# Mutations at the interface between an antibody and a HicB-like antitoxin

A lone histidine, set on a strand beside a proline-bearing loop and a partly acidic helix, distinguished the site examined here. The target was a HicB-like antitoxin domain-containing protein from Chloroflexota, and the binder was an antibody Fv. Every structure and outcome came from computation, with nothing measured in a laboratory.

Target sequence: MDFAKILQSKLEADGSMRHILLYTDEDGAWCASVPSLPGCHSQGATREETLVNIKEAIALYVEALKEDGVPVPDEPEIMVLEQV

Starting antibody: VH: EVQLQESGPSLVKPSQTLSLTCSVTGDSVTKSFWSWIRKFPGNKLEYMGYIYGKGNTLYHPSLKSRISITRDTSKNQYYLQLNSVTTEDTATYYCARFQATYWGQGTSVTVSS VL: DIVLTQSPATLSVTPGDSVSLSCRASQSIQKELHWYQQKSHESPRLLIKYATMSASGIPSRFSGSGSGTDFTLSINSVETEDFGMYFCQQPWSFPETFGGGTKLEIK

Folding the sequences together gives this model.
């Protein structure tokens, strides 16, 4: 449930690493987003549950894109998260 | 061909629970993402939430205290429950599949005392 | 929340005219914008996905352009079956949001 496990899970989902943003909402629930896959989100009661959920969401999202004939977006090798 | 069909009451009293069913043919509700979207009088659309995977859900923040999206995989259906409705919940409710390529026909729901 | 502002609210045209409908996002959403058409008493129909990609079965007179914050749906030579409501929608950020719509009506 650390960053190393998150990065490896992204690699296994589609043959490359998917960067995931993890955060809590105003009610303290865990949320995840995939910047390279717009609209791909998950929530969970714990950080660990949310990571499991986002891996499943990524797989389903990519499958749905392929079924619709839409190119699956690539993941950049490096992604930097900055606050301004 | 994926087809979605909404069903449920057209009139609900304030403070009651609105319950709708979406029946899906041509795809499995265990795949992809399955949404509820509503259109208010005045043509405003709101993406209410969706269900995916093993039953995981994501809800619009303004609704999450009173919305529930569930499914029955044996019937290939998914459901909307919206608790404690008010007249502001009067809308046409649509079920939709991922990226809204397929929409149901919509069901008009009036919340009135 | 990302706000999508559509303009104009109403566009009155004669069949055969070419028109452009605007959708502006409150922050960059790159090319993550979809366009829908909704005629009276019908469900919405996806026209354009990802700002520029035509959905299956959509007439070639419909096209989309733009990226970032400014997006345009163009209808070349409007036909009588094109009158109705047009909505943009962003899947970029949760919650996903829709524009307020543009009504295309006969002049």
């Amino acid at each position: 449930m650390d960053f190393a496990k998150i990065l490896q899970s992204k690699l296994e989902a589609d043959g490359s690493m998917r960067h995931i943003l993890l955060y809590t909402d105003e009610d303290g629930a865990w949320c995840a987003s995939v910047p390279s896959l717009p609209g791909c989100h998950s929530q969970g009661a714990t950080r660990e549950e949310t990571l499991v959920n986002i891996k499943e969401a990524i797989a389903l999202y990519v499958e749905a894109l392929k079924e619709d004939g839409v190119p699956v977006p690539d993941e950049p090798e490096i992604m930097v998260l900055e606050q301004v | 061909e994926v087809q979605l069909q909404e069903s449920g009451p057209s009139l609900v009293k304030p403070s009651q629970t609105l319950s709708l069913t979406c029946s899906v043919t041509g795809d499995s509700v265990t795949k992809s993402f399955w949404s509820w979207i509503r259109k208010f009088p005045g043509n405003k659309l709101e993406y209410m939430g969706y269900i995916y995977g093993k039953g995981n859900t994501l809800y619009h923040p303004s609704l999450k205290s009173r919305i529930s999206i569930t499914r029955d995989t044996s019937k290939n259906q998914y459901y909307l429950q919206l608790n404690s409705v008010t007249t502001e919940d009067t809308a046409t409710y649509y079920c939709a599949r991922f990226q809204a390529t397929y929409w149901g026909q919509g069901t008009s729901v009036t919340v009135s005392s | 929340d990302i706000v999508l502002t559509q303009s104009p609210a109403t566009l009155s045209v004669t069949p055969g005219d070419s028109v452009s409908l605007s959708c502006r996002a409150s922050q960059s959403i790159q090319k993550e914008l979809h366009w829908y058409q909704q005629k009276s008493h019908e469900s919405p129909r996806l026209l354009i996905k990802y700002a520029t990609m035509s959905a299956s079965g959509i007439p070639s007179r419909f096209s989309g352009s733009g990226s970032g914050t400014d997006f345009t749906l163009s209808i070349n030579s409007v036909e009588t079956e094109d009158f109705g409501m047009y909505f943009c929608q962003q899947p970029w950020s949760f919650p996903e949001t829709f524009g307020g719509g543009t009504k295309l009506e006969i002049k």

Residues were numbered sequentially along each chain, not by an antibody scheme. Each candidate was compared with the best design so far, termed the parent sequence.

1. Heavy-chain p.Phe33Ile + p.Tyr59Thr replaced a CDR-H1 ring lying against target Ala57, Leu60 and Tyr61, and a CDR-H2 tyrosine without steady target contact. Computed binding went down sharply. No reliable complex emerged; isoleucine may have covered the helix poorly, but the two effects could not be separated.

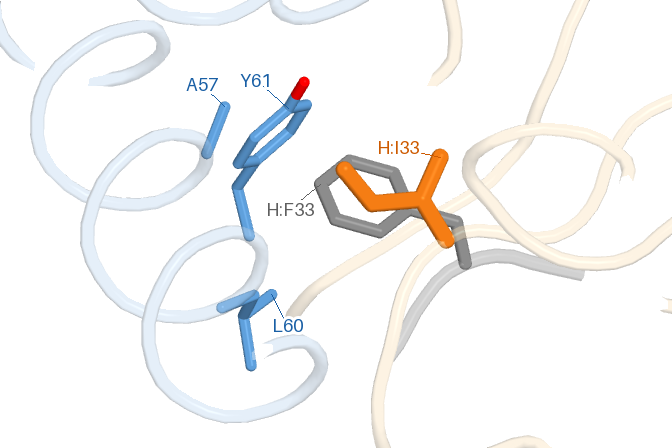
Heavy-chain p.Phe33Ile is shown with the old side chain in gray, the new in orange, and target Ala57, Leu60 and Tyr61 in blue. In every panel, a dashed line is a polar contact in that particular model; the text follows the consensus of the predictions, so the two can differ.

2. Light-chain p.Glu32Phe changed a CDR-L1 residue resting on target Pro38. It was predicted to be tolerated, without gain, and was not retained. Phenylalanine met the same proline, suggesting that this contact did not require a charge.

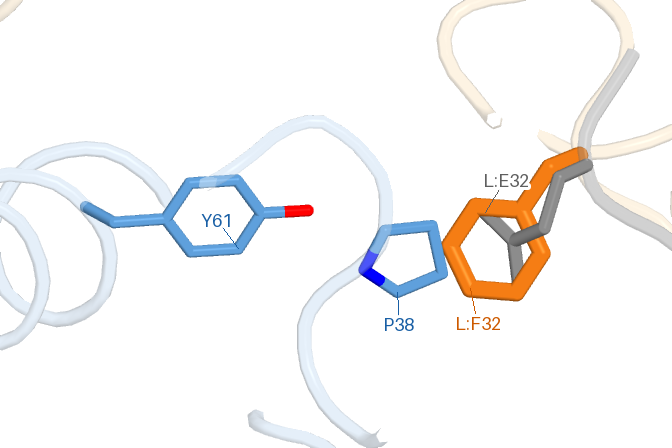
Light-chain p.Glu32Phe is shown with target Pro38 and Tyr61.

3. Heavy-chain p.Tyr50Leu removed a CDR-H2 ring that grazed target Gly39 and His41. The candidate outperformed in silico and became the parent sequence. Leucine made no steady target contact, but heavy-chain Phe98 now reached target Asp68. The benefit was probably indirect, perhaps from giving neighbouring loops room to settle.

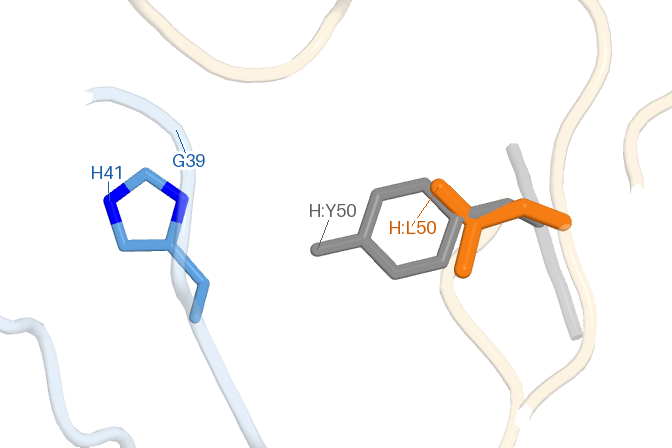
Heavy-chain p.Tyr50Leu is shown with target Gly39 and His41.

4. Heavy-chain p.Tyr52Met altered a CDR-H2 residue that hydrogen-bonded to the target His41 backbone and touched target Ala57 and Leu60. It was predicted to impair binding. Methionine kept only the Ala57 contact, and heavy-chain Phe98 left target Asp68. The likely cost was giving up a link between strand and helix with nothing in return.

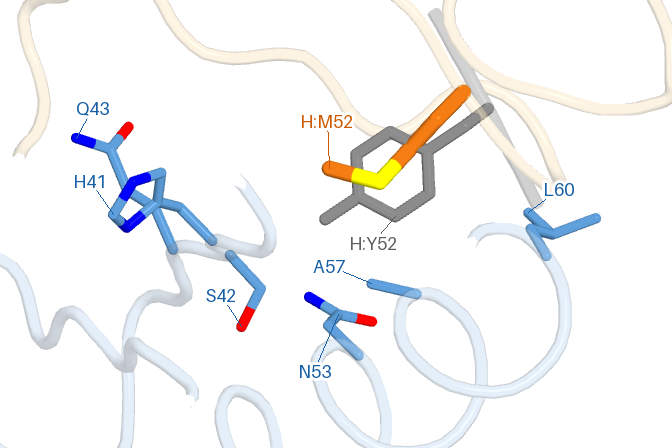
Heavy-chain p.Tyr52Met is shown with target His41, Ala57 and Leu60.

5. Heavy-chain p.Phe33Tyr + p.Asn56Ser changed the ring on target Ala57, Leu60 and Tyr61, and a CDR-H2 amide hydrogen-bonded to target Asn53 and Glu56. The pair was predicted to be severely damaging. The antibody could not be placed reliably, although serine was plausibly too short to preserve those bonds.

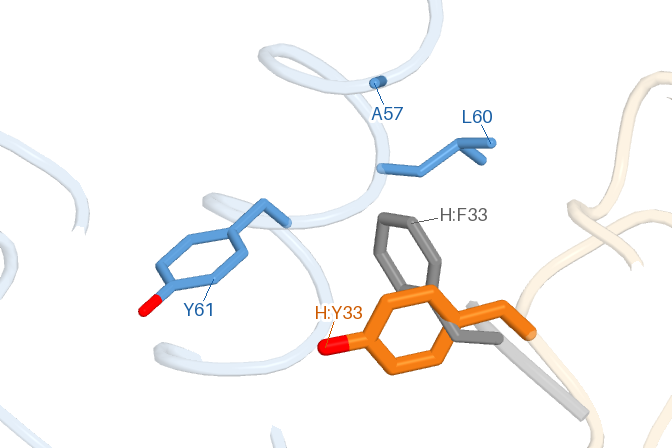
Heavy-chain p.Phe33Tyr is laid onto the earlier design's pose beside target Ala57, Leu60 and Tyr61.

6. Heavy-chain p.Tyr52Trp + light-chain p.Tyr50Phe replaced the tyrosine linking target His41, Ala57 and Leu60, and a CDR-L2 tyrosine against target Val70. The candidate underperformed badly in silico. In a shifted pose, tryptophan lay along target Asn53, Glu56, Ala57 and Leu60 without the His41 bond, while phenylalanine met target Pro38. Target Glu67 exchanged its salt bridge with heavy-chain Arg97 for one with heavy-chain Lys31. The bulkier ring may have forced a poorer fit, but neither mutation was isolated.

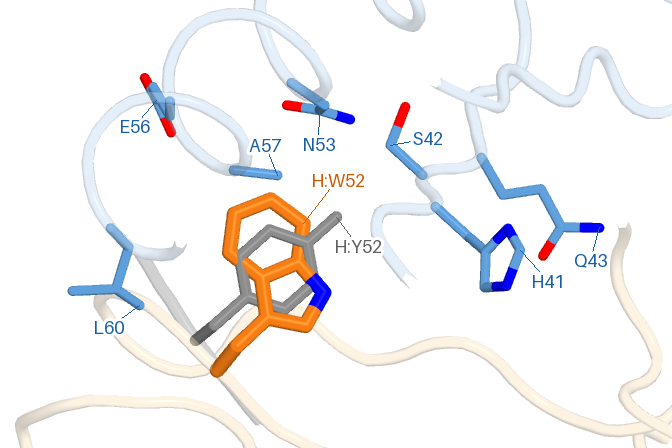
Heavy-chain p.Tyr52Trp is shown with target His41, Asn53, Glu56, Ala57 and Leu60.

7. Heavy-chain p.Asp27Leu + p.Phe98Trp removed a CDR-H1 negative charge near target Glu67 and enlarged the CDR-H3 ring contacting target Tyr61, Ala64, Leu65 and Asp68. Computed binding went down. Leucine only brushed Glu67, tryptophan retained just Tyr61 and Ala64, and heavy-chain Tyr52 lost its bond to target His41. Poorer packing may have outweighed any relief of charge repulsion.

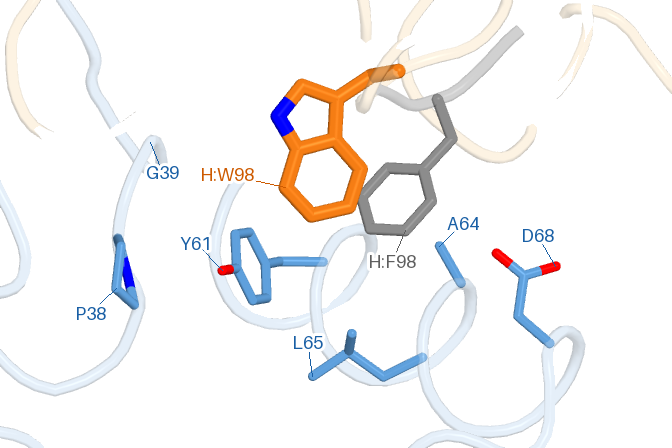
Heavy-chain p.Phe98Trp is shown with target Tyr61, Ala64, Leu65 and Asp68.

8. Heavy-chain p.Asp27Glu + p.Gly53Arg lengthened the acid near target Glu67 and replaced a CDR-H2 glycine that skimmed target Glu56 and Leu60. The combination was predicted to be very harmful. No dependable arrangement was obtained, so crowding by arginine or strain in the loop remained conjecture.

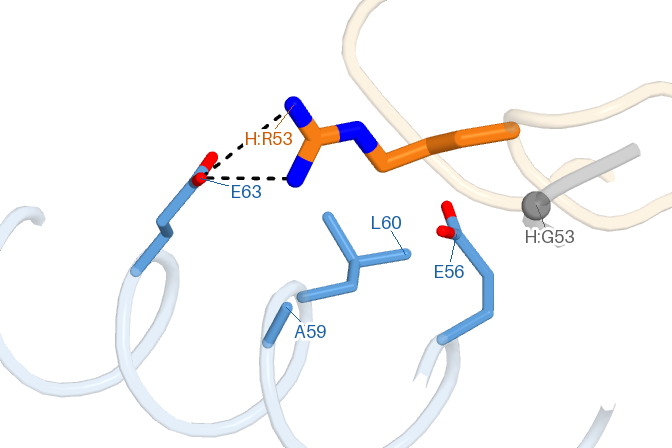
Heavy-chain p.Gly53Arg is shown with target Glu56, Ala59, Leu60 and Glu63.

9. Heavy-chain p.Phe33Tyr + light-chain p.Trp92Phe altered the ring on target Ala57, Leu60 and Tyr61, and a CDR-L3 residue that touched target Pro38 and shared a backbone hydrogen bond with target Gly39. The candidate underperformed in silico. Phenylalanine preserved both loop contacts, whereas tyrosine exchanged packing on Ala57 for a hydrogen bond to its backbone. Heavy-chain Phe98 also lost target Asp68, hinting at a disturbance along the helix.

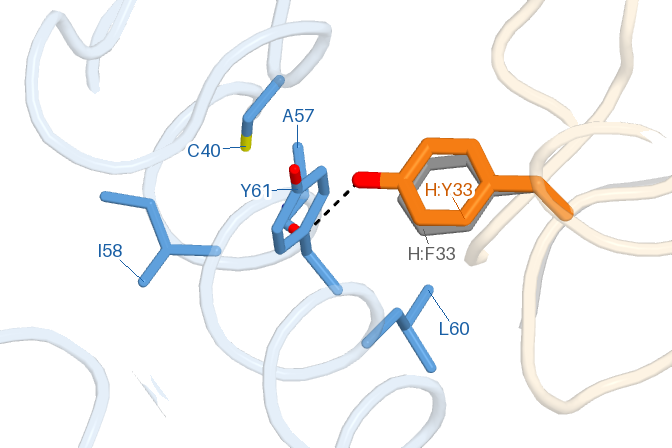
Heavy-chain p.Phe33Tyr is shown with target Ala57, Ile58, Leu60 and Tyr61.

10. Heavy-chain p.Gln99Met + light-chain p.Pro91Ile replaced a CDR-H3 glutamine hydrogen-bonded to target Tyr61 and a CDR-L3 proline in marginal contact with target Pro38 and Gly39. These mutations were predicted to impair binding. Methionine merely rested on Tyr61, isoleucine took over the Gly39 backbone bond from light-chain Trp92, and heavy-chain Tyr52 lost its bond to target His41. The loss of polar contacts was a plausible cause.

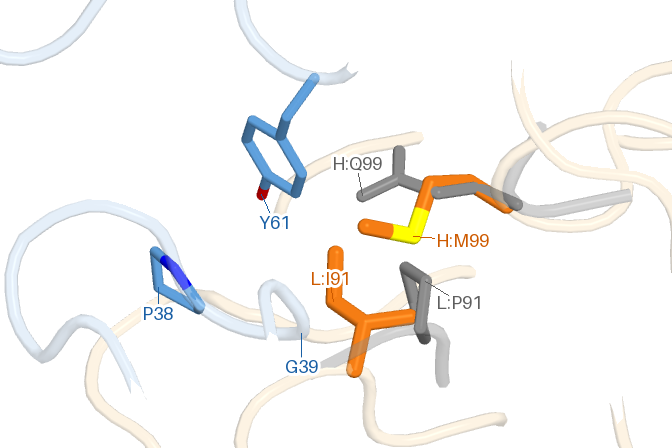
Heavy-chain p.Gln99Met + light-chain p.Pro91Ile are shown with target Pro38, Gly39 and Tyr61.

11. Light-chain p.Lys49Leu + p.Trp92Val changed a framework lysine bonded to the target Asp68 backbone and the tryptophan on target Pro38 and Gly39. Computed binding went down. Leucine found no steady partner, valine only grazed target His41, and light-chain Tyr50 left target Val70. The smaller aliphatic residues apparently lacked the reach of the originals.

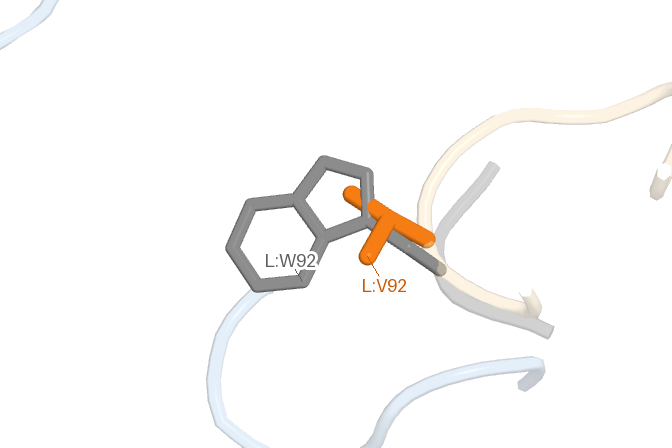
Light-chain p.Trp92Val is shown with the old binder laid onto the new pose and no target residue close enough to draw.

12. Heavy-chain p.Phe33Tyr, now alone, added a hydroxyl to the ring against target Ala57, Leu60 and Tyr61. It was predicted to be harmful. As in candidate 9, tyrosine bonded to the Ala57 backbone and heavy-chain Phe98 lost target Asp68, so this mutation could have accounted for that earlier decline. The new bond probably failed to repay the cost of placing a polar group in a hydrophobic contact.

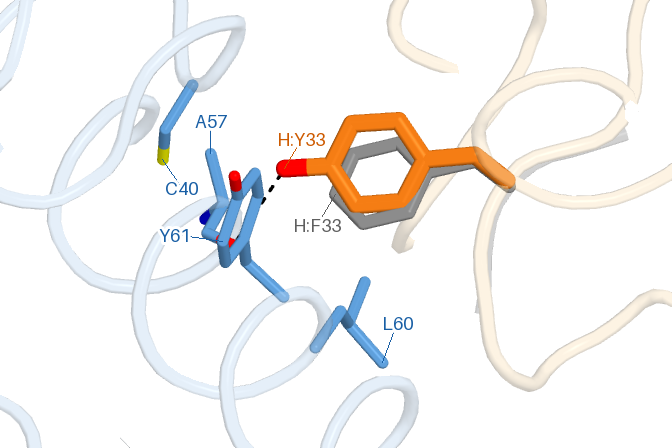
Heavy-chain p.Phe33Tyr is shown with target Cys40, Ala57, Leu60 and Tyr61.

13. Heavy-chain p.Tyr52Asn + p.Asn56Arg replaced the tyrosine spanning target His41, Ala57 and Leu60, and the asparagine bonded to target Asn53 and Glu56. The pair was predicted to be advantageous and entered the parent sequence. As the pose shifted, the new asparagine touched Leu60, while arginine kept the Asn53 bond and formed a salt bridge with Glu56. Heavy-chain Lys54 gained target Leu60, and heavy-chain Lys31 replaced Arg97 opposite target Glu67. Better charge pairing may have offset the lost tyrosine contacts, although neither mutation could be credited alone.

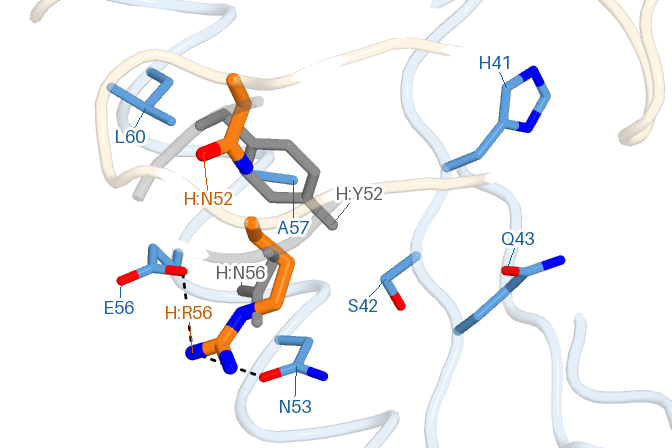
Heavy-chain p.Tyr52Asn + p.Asn56Arg are shown with target His41, Asn53, Glu56 and Leu60.

14. Heavy-chain p.Arg97Lys changed the CDR-H3 residue salt-bridged to target Asp68. It was predicted to be harmless but offered no advance, and the parent sequence stood. Lysine paired with target Glu67 instead, suggesting that either acid could serve a positive charge here.

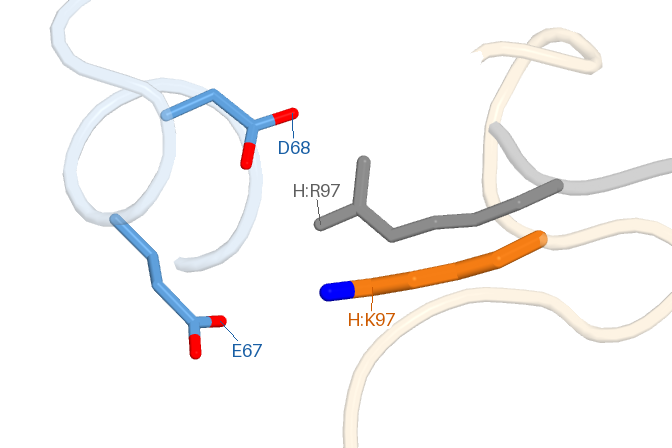
Heavy-chain p.Arg97Lys is shown with target Glu67 and Asp68.

15. Light-chain p.Phe94Ser shrank a CDR-L3 residue that lay against target His41 and bonded through its backbone to target Tyr23. Computed binding was essentially unchanged, and the mutation was not kept. Serine still touched His41, but the Tyr23 bond disappeared and light-chain Trp92 left target Pro35. The contacts did not explain why these losses cost so little.

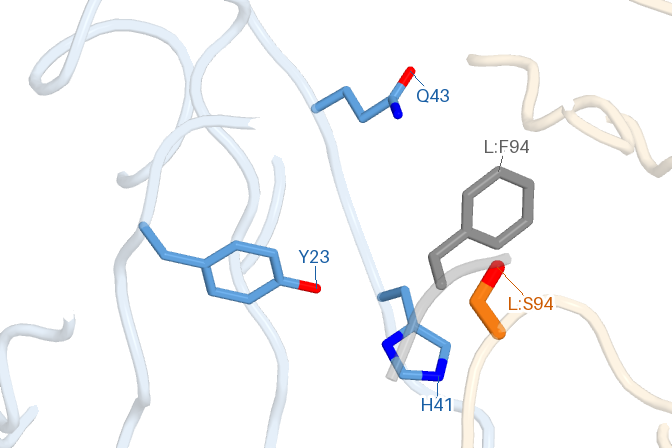
Light-chain p.Phe94Ser is shown with target Tyr23, His41 and Gln43.

16. Light-chain p.Glu32Gln + p.Phe94Val altered the glutamate then touching target Pro35 and Pro38, and the phenylalanine at target Tyr23 and His41. Computed binding went up, and both mutations were retained. Glutamine kept Pro38 and hydrogen-bonded to the Pro35 backbone, supplying a donor that charged glutamate lacked. Valine preserved both contacts and added target Cys31, while the heavy-chain Tyr59 backbone bonded to target Gln43. Either the new donor or a closer fit against the strands could have been responsible.

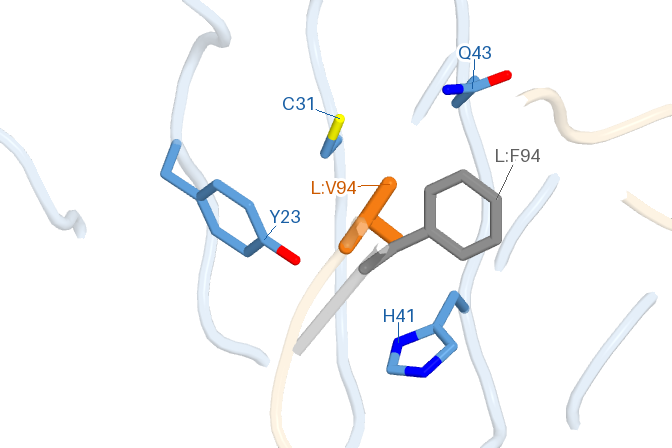
Light-chain p.Phe94Val is shown with target Tyr23, Cys31, His41 and Gln43.

Candidate 16 was the best design overall and far outperformed the starting antibody in silico. It carried heavy-chain p.Tyr50Leu + p.Tyr52Asn + p.Asn56Arg and light-chain p.Glu32Gln + p.Phe94Val.

Final antibody: VH: EVQLQESGPSLVKPSQTLSLTCSVTGDSVTKSFWSWIRKFPGNKLEYMGLINGKGRTLYHPSLKSRISITRDTSKNQYYLQLNSVTTEDTATYYCARFQATYWGQGTSVTVSS VL: DIVLTQSPATLSVTPGDSVSLSCRASQSIQKQLHWYQQKSHESPRLLIKYATMSASGIPSRFSGSGSGTDFTLSINSVETEDFGMYFCQQPWSVPETFGGGTKLEIK

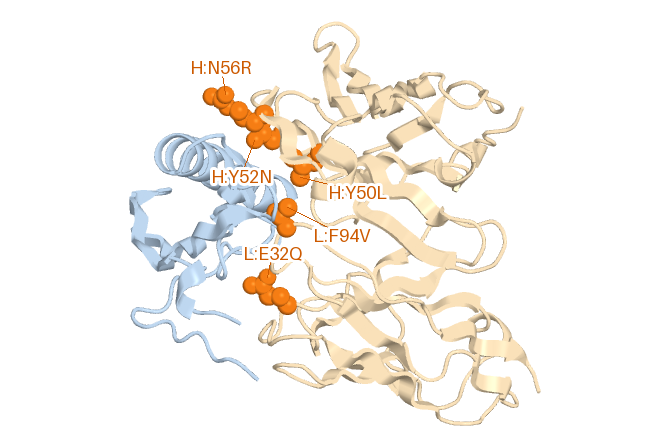
The whole final complex is shown with the target in pale blue, the binder in pale orange, and side chains that differ from the start as orange spheres.

Taken together, the predictions favored phenylalanines at heavy-chain positions 33 and 98, covering the hydrophobic helix face formed by target Ala57, Leu60, Tyr61, Ala64 and Leu65. Around them, they favored positive charges opposite the target's acids: heavy-chain Arg56, Lys31 and Arg97 faced target Glu56, Glu67 and Asp68, respectively, and heavy-chain Lys64 faced target Asp25 and Asp27. Leucine was preferred to tyrosine at heavy-chain position 50, while asparagine at position 52 was supported only in combination with Arg56. On the light chain, the preferred pairing was a neutral hydrogen-bond donor at position 32, beside the target's proline-bearing loop, and a compact hydrophobic residue at position 94, against target Cys31 and His41.

The predictions disfavored tyrosine at heavy-chain position 33 and methionine at heavy-chain position 52. Less certainly, because these mutations came in pairs, they argued against tryptophan at heavy-chain positions 52 and 98, arginine at heavy-chain position 53, and aliphatic replacements for heavy-chain Phe33 and Gln99 or light-chain Lys49 and Trp92.